Antibody substitutions at the Phe-rich loop face of ParE

The antibody covers a patch of ParE where the end of a helix runs into a loop, bordered by the protein's amino terminus and a strand with its adjoining turn. The patch is largely nonpolar, with exposed backbone and a charged helical rim. The target, ParE, is a plasmid stabilization system protein from Desulfomicrobium, and the binder is an Fv. All structures and effects described here come from prediction, and binding has not been measured.

Target: MLSIKWTPPARQDILEAAKHALEEDPAKAAKLAATIFKAVEQLALFPGSAPPGRIEGTRQLNLPKLPFVIVYKIGFTELHILRILHNSRHPGHQNVP

Starting Fv: VH: QVQLQQSRAELARPGASVKMSCKASGYTFTNYFIQWVKQRPGQALEWIGYIYPADGDTKNNQKFKDKATLTADKSSSTAYMQLSSLTSDDSAVYYCARGFSKRDYWGQGTTLTVSS VL: DIVLTQSPAILSVTPGDSVSLSCRASQSIMIYLHWYQQRSHESPRLLITYATTRASGIPSRFSGNGSGTDFTLNINSVETEDFGMYFCQQNFDPPATFGGGTKLEIK

The two are predicted to dock like this:
Amino acid sequence: MLSIKWTPPARQDILEAAKHALEEDPAKAAKLAATIFKAVEQLALFPGSAPPGRIEGTRQLNLPKLPFVIVYKIGFTELHILRILHNSRHPGHQNVP
Amino acid sequence: QVQLQQSRAELARPGASVKMSCKASGYTFTNYFIQWVKQRPGQALEWIGYIYPADGDTKNNQKFKDKATLTADKSSSTAYMQLSSLTSDDSAVYYCARGFSKRDYWGQGTTLTVSS
Amino acid sequence: DIVLTQSPAILSVTPGDSVSLSCRASQSIMIYLHWYQQRSHESPRLLITYATTRASGIPSRFSGNGSGTDFTLNINSVETEDFGMYFCQQNFDPPATFGGGTKLEIK
């Protein structure tokens, strides 16, 4: 299983998503975080299971029950989480690093 | 220290069901997927599937979709695999594991013998 | 499913010989290929992870190389304890799959 490395933008993305969910319901914020961390653990187990992203060298996992996309990159011994993007908030934001 | 302790050897008749266990210790059971692997004598290993103990979510190899049912009990930190409609082809050693890399851990295996 | 094809099926060698075992993937798996040793009646023992990285406690006579679809396990100067089965395994994409194995036996 790969080590997981969160980029500063990805950490900020999850904090902003959690703040938004917390304003609606604290339980919703906790479930959002748990769902994202589960998905990242699944990617660490099978790094190639999501399709290639729009930016060369990246991959994108659409979360099936949440409007979020995990953008990541497969390194030698690390899985780099680059962004956690909200689909409806930034539907055309494809210039993610 | 991470440890996966599997249940003892099983003997079963064709057509029966068995349920074997994999007890986890030394880490937070709900934070990691548990995988199951089959090995028939003299044959390669086969991946059966995984379970995420926090929510019970599973993914099975299509070959085992109707054969193996994976469950977990968070309170006892124990994963289970039930095999149904047993045939002689189910005679094998079954392993539970937490991943497949350098820091991953394997149980000692449970031998199932299906005989008439 | 990603198929792993190991060759040869059997290698007969004398202790002290150096050997190479091949594993070919049906599609690119990047570096997500692992090598296991299995002696009779034992659990598999991890030798090499991520194509090239030796697992803890594995002697330096074992080495791996390759990426993409073609992978090699090398054993320099085979010792008597090295005889047994060797499997490759991928975890790039589910289902995880294993090669059919190479038996390393004494000549």

Antibody residues are labelled HC (heavy chain) or LC (light chain), and unlabelled residues belong to ParE. Numbering runs sequentially along each chain. Each mutant is made from, and compared with, the best design so far, called the incumbent.

1. The first mutant combines HC S101K, LC F92R and LC A96N. HC Ser101 hydrogen-bonds to the Met1 backbone, LC Phe92 lies against Gly48 and bonds to it through the main chain, and LC Ala96 meets Phe46. Computed binding falls sharply. No reliable docking emerges, so the cause is uncertain, though polar groups may suit this nonpolar loop poorly.

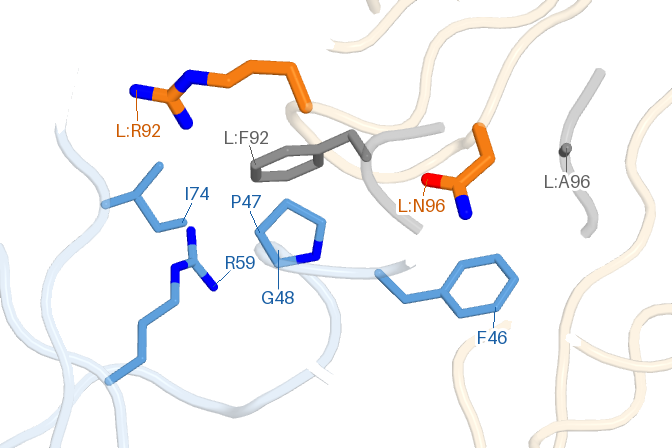
LC F92R and A96N near Phe46, Pro47 and Gly48, with old side chains gray, new ones orange and target residues blue. These views use one predicted model apiece and draw its polar contacts as dashes; only those that persist from model to model count as bonds in the text.

2. LC I31A, Y50E, F92V and D93F come together. LC Ile31 touches Phe76, LC Tyr50 bonds to the Met1 and Leu2 backbone, LC Phe92 covers Gly48, and LC Asp93 grazes that loop. Computed binding goes down steeply. LC Phe93 reaches Gly48, but LC Val92 retains only the main-chain bond, and LC Glu50 loses the tyrosine's hydrogen bonds. These losses probably outweigh the gain.

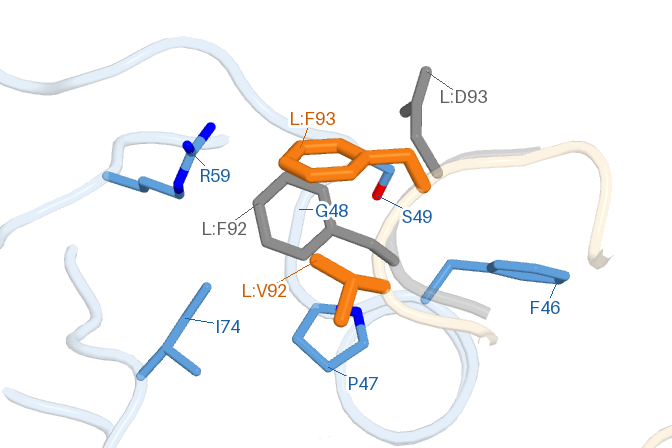
LC F92V and D93F beside Phe46, Gly48 and Ser49.

3. The substitutions are HC Y32H and K102L with LC Y32I and T52S. HC Tyr32 touches Met1, while LC Tyr32 contacts Leu2, Pro47 and Ile74 and bonds to the Gly75 backbone. The other two contribute little contact. Computed binding goes up, and this mutant becomes the incumbent. HC His32 hydrogen-bonds to Glu41, and LC Ile32 keeps only Pro47. The new polar pairing may help, but no substitution is tested alone.

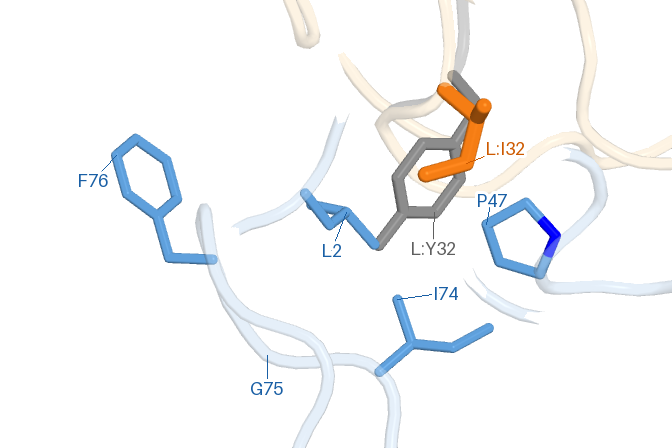
LC Y32I among Leu2, Pro47, Ile74 and Gly75.

4. HC Y50F is joined by HC R103S and LC T53S. HC Tyr50 bonds to Gln42 and rests against Leu45 and Phe46, HC Arg103 has no lasting contact, and LC Thr53 skims Phe76 and Thr77. The result is a drop in computed binding. HC Phe50 preserves the ring contacts but has no hydroxyl to offer Gln42, a plausible cause.

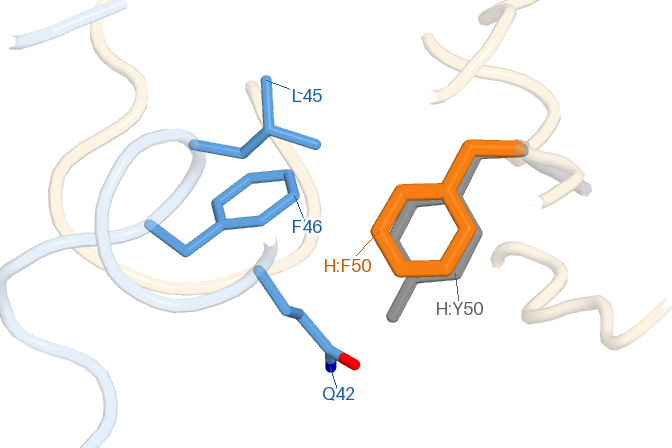
HC Y50F beside Gln42, Leu45 and Phe46.

5. LC M30I replaces a methionine lying against Ile74. Computed binding holds steady, and the incumbent stays. The shorter, branched side chain only brushes Ile74, suggesting that this contact contributes little.

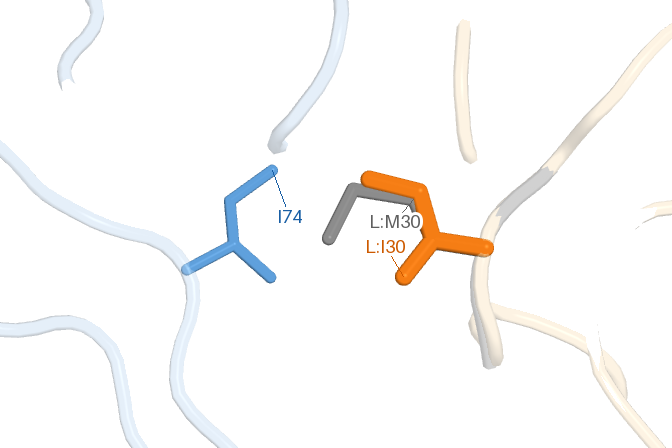
LC M30I next to Ile74.

6. HC N31D alters a residue in marginal contact with Glu41. There is no appreciable change in computed binding. The aspartate is equally peripheral, probably too distant for the like charges to matter much.

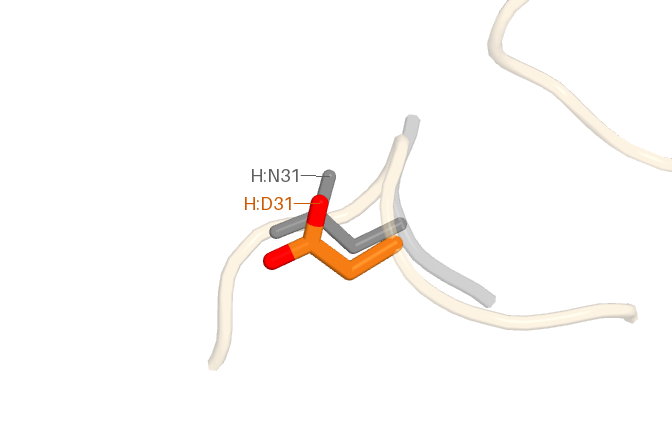
HC N31D, with no target residue near enough to be drawn.

7. This mutant carries HC R103L, LC N91Y and LC P95F. LC Asn91 bonds to the Leu45 backbone and touches Phe46, which LC Pro95 grazes, and HC Arg103 lacks a steady partner. Computed binding plunges. The complex cannot be modelled reliably, but two added rings may crowd Phe46 or distort the antibody loop.

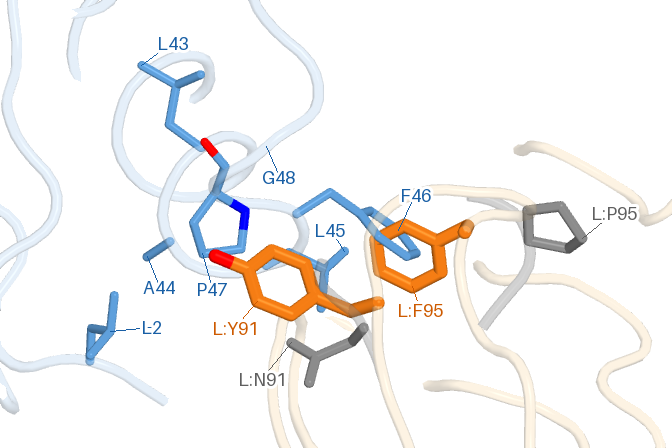
LC N91Y and P95F near Leu45, Phe46 and Pro47, overlaid on the earlier design's pose.

8. HC G99F, LC S52W and LC A96Y change residues that respectively skim Leu45, skim Phe76 and contact Phe46. Computed binding goes far down. Again the docking is uncertain. All three side chains grow greatly, so crowding is a reasonable guess.

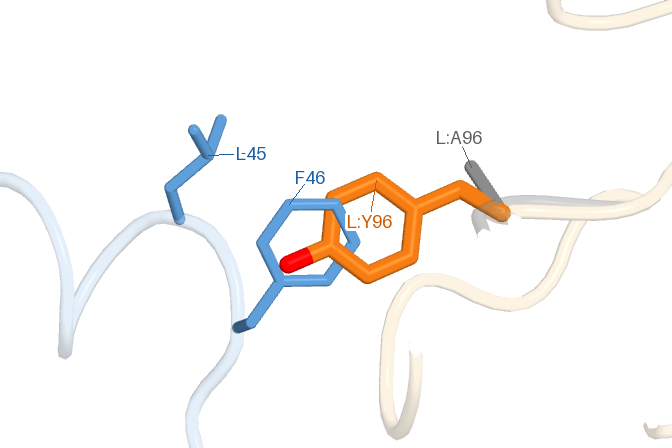
LC A96Y near Leu45 and Phe46, overlaid on the earlier design's pose.

9. HC R103H accompanies LC N91G and P94E. HC Arg103 makes no steady contact, LC Asn91 bonds to the Leu45 backbone, and both LC residues touch Phe46. A large fall in computed binding follows. LC Gly91 loses the hydrogen bond and most of its contact, while LC Glu94 sets a charge against Phe46. Either could be costly.

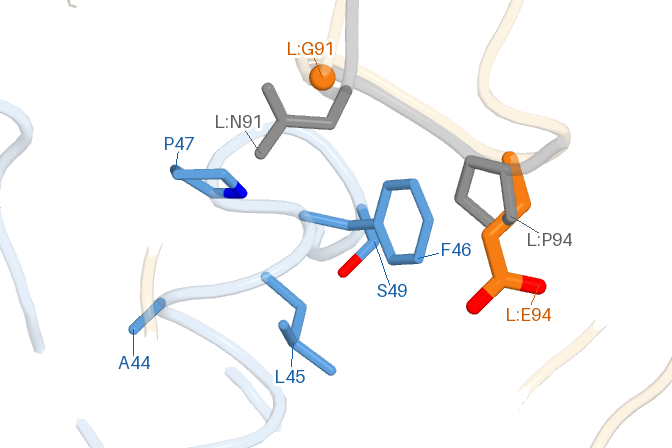
LC N91G and P94E around Leu45, Phe46 and Ser49.

10. LC D93T changes an aspartate that lightly brushes Phe46, Gly48 and Ser49. Computed binding rises, making this the incumbent. LC Thr93 settles against Gly48, while LC Tyr50 gains contact with Phe76 and LC Thr53 with Thr77. This substitution is isolated and earns the credit, probably because a compact, neutral side chain fits the uncharged loop better.

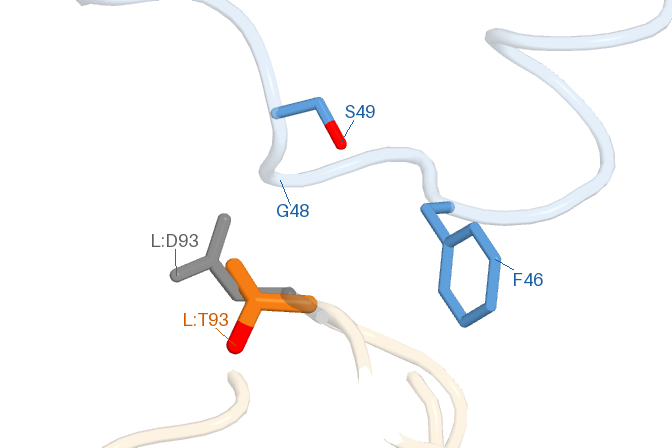
LC D93T beside Phe46, Gly48 and Ser49.

11. HC G99S and F100S are combined with LC I31N. HC Gly99 grazes Leu45, HC Phe100 rests on it, and LC Ile31 touches Ile74 and Phe76. Up goes computed binding, and the mutant takes over as incumbent. HC Ser99 bonds to the Met1 backbone, as do the main chain of HC Ser100 and, at a separate site, LC Tyr50. LC Asn31 bonds to the Phe76 backbone. Some packing is lost, including that just gained nearby, but satisfying exposed backbone groups appears to outweigh it. The credit cannot be divided.

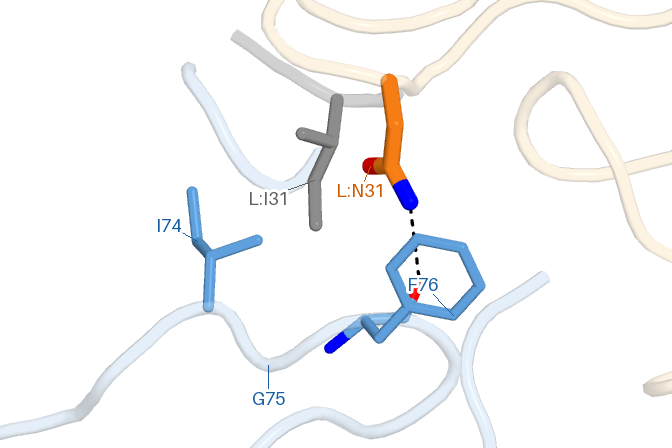
LC I31N beside Ile74, Gly75 and Phe76.

12. HC Y52L, LC I32L and LC F92V replace residues lying against Lys38, Pro47 and Gly48, respectively. Computed binding declines. Both leucines keep their partners, but LC Val92 again holds Gly48 only through the main chain. HC His32 and HC Ser99 also lose their bonds to Glu41 and Met1, perhaps because the pose shifts.

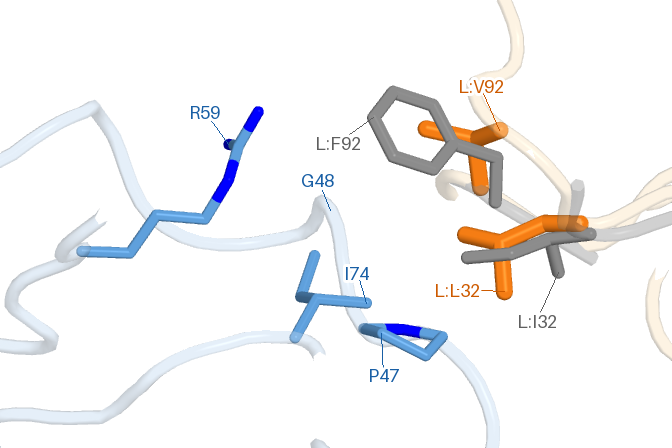
LC F92V and I32L near Pro47, Gly48 and Ile74.

13. HC S100D changes a serine whose main chain bonds to that of Met1. Computed binding is essentially level, so the incumbent remains. The bond persists, suggesting that either small polar side chain permits the backbone geometry.

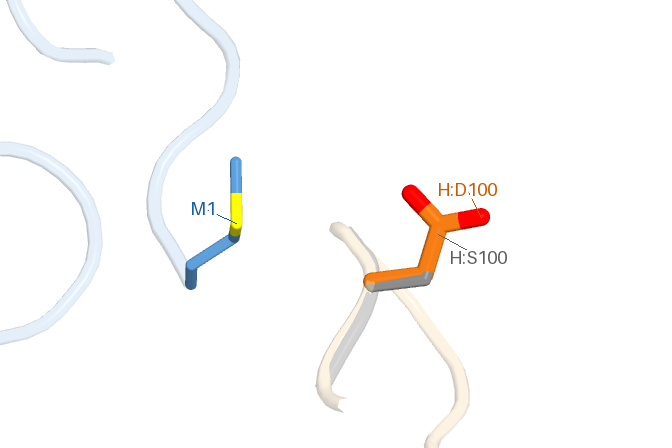
HC S100D next to Met1.

14. The mutant has HC Q35V, LC N31L and LC F92Q. HC Gln35 touches Leu45, LC Asn31 bonds to the Phe76 backbone, and LC Phe92 covers Gly48. Computed binding goes down heavily. HC Val35 no longer reaches Leu45, LC Leu31 loses the hydrogen bond, and LC Gln92 keeps only its main-chain bond. HC Ser99, HC Ser100 and LC Tyr50 lose their bonds to Met1. New contacts from HC Ser101 and LC Thr53 apparently cannot compensate.

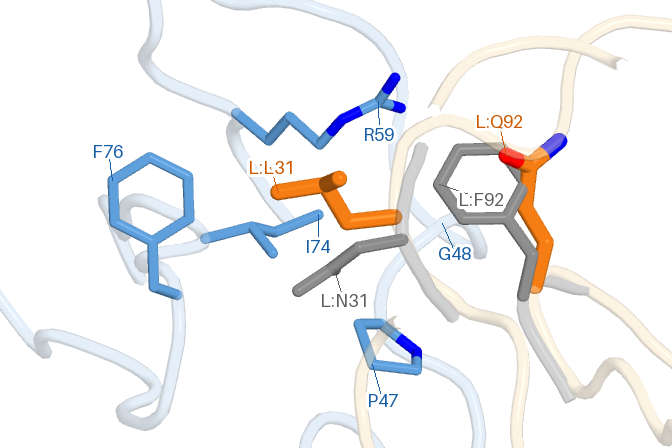
LC F92Q and N31L near Gly48, Ile74 and Phe76.

15. HC N31L, Y52F and S101D affect residues that respectively graze Glu41, lie against Lys38 and skim the amino terminus. Computed binding scarcely moves, leaving the incumbent in place. HC Phe52 still meets Lys38, HC Asp101 bonds to Ser3, and HC Leu102 engages Met1 and Thr77. Some Leu45 packing and the bond from HC Ser100 disappear, so gains and losses may cancel.

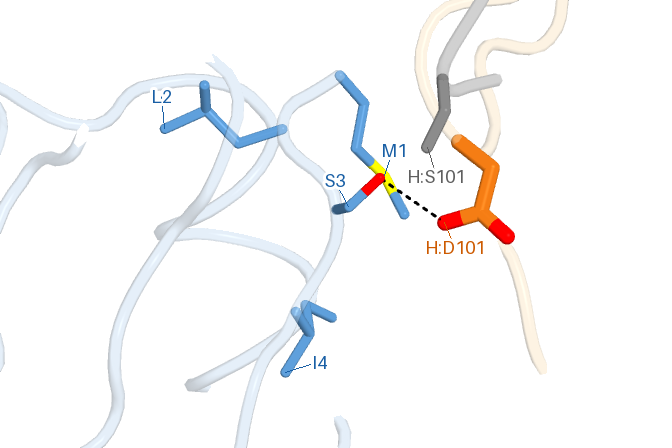
HC S101D beside Met1, Leu2 and Ser3.

16. HC Q35W, HC S101L and LC T53F are introduced together. HC Gln35 contacts Leu45, HC Ser101 skims the amino terminus, and LC Thr53 brushes Phe76 and Thr77. Computed binding goes down. HC Trp35 keeps Leu45, and the other two reach Thr77, which LC Tyr50 no longer touches. The bonds from HC His32 and HC Ser99 vanish, suggesting that added bulk displaces useful polar contacts.

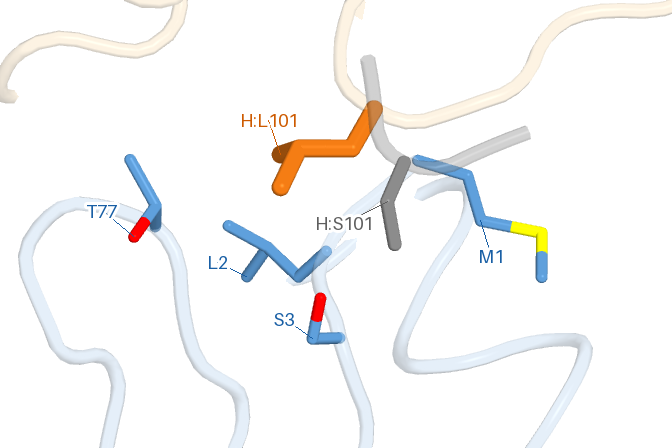
HC S101L among Met1, Leu2, Ser3 and Thr77.

The best design overall is mutant 11, with computed binding far above the start and a confidently predicted interface. It carries HC Y32H, G99S, F100S and K102L, and LC I31N, Y32I, T52S and D93T.

Final Fv: VH: QVQLQQSRAELARPGASVKMSCKASGYTFTNHFIQWVKQRPGQALEWIGYIYPADGDTKNNQKFKDKATLTADKSSSTAYMQLSSLTSDDSAVYYCARSSSLRDYWGQGTTLTVSS VL: DIVLTQSPAILSVTPGDSVSLSCRASQSIMNILHWYQQRSHESPRLLITYASTRASGIPSRFSGNGSGTDFTLNINSVETEDFGMYFCQQNFTPPATFGGGTKLEIK

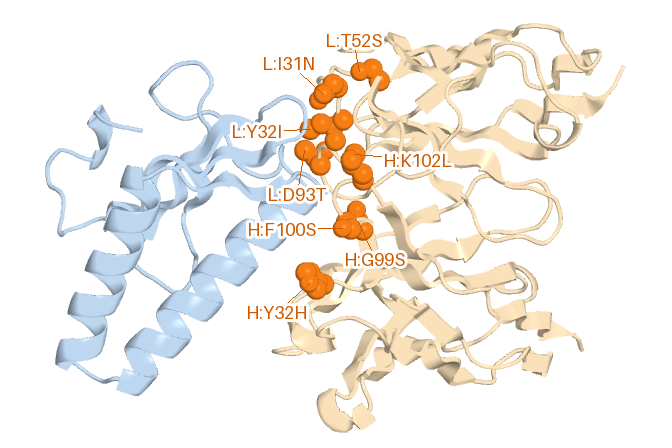
The final complex, with ParE pale blue, the antibody pale orange and side chains that differ from the start as orange spheres.

The predictions favor a close fit around Leu45 and Phe46, supplied by HC Phe33, Gln35, Trp47 and Tyr50 and by LC Asn91, Pro94 and Ala96. Gly48 is best served by an aromatic at LC 92 and a compact, neutral residue at LC 93. On the helix, HC His32 and Tyr50 hydrogen-bond to Glu41 and Gln42, while HC Asp55 and Asp57 form salt bridges with Lys38, although those aspartates are untested. Exposed backbone at Met1, Leu2 and Phe76 suits hydrogen-bonding partners: small polar residues at HC 99 and 100, tyrosine at LC 50 and asparagine at LC 31.

LC 30 and HC 31 tolerate the changes tried. The predictions disfavor bulk or charge near Phe46, loss of the LC 92 ring, and trading hydrogen bonds for nonpolar contact. Every mutant replacing HC Arg103 also fares worse, despite its lack of steady contact. These cautions come from combined substitutions, so the role of any single one remains an inference.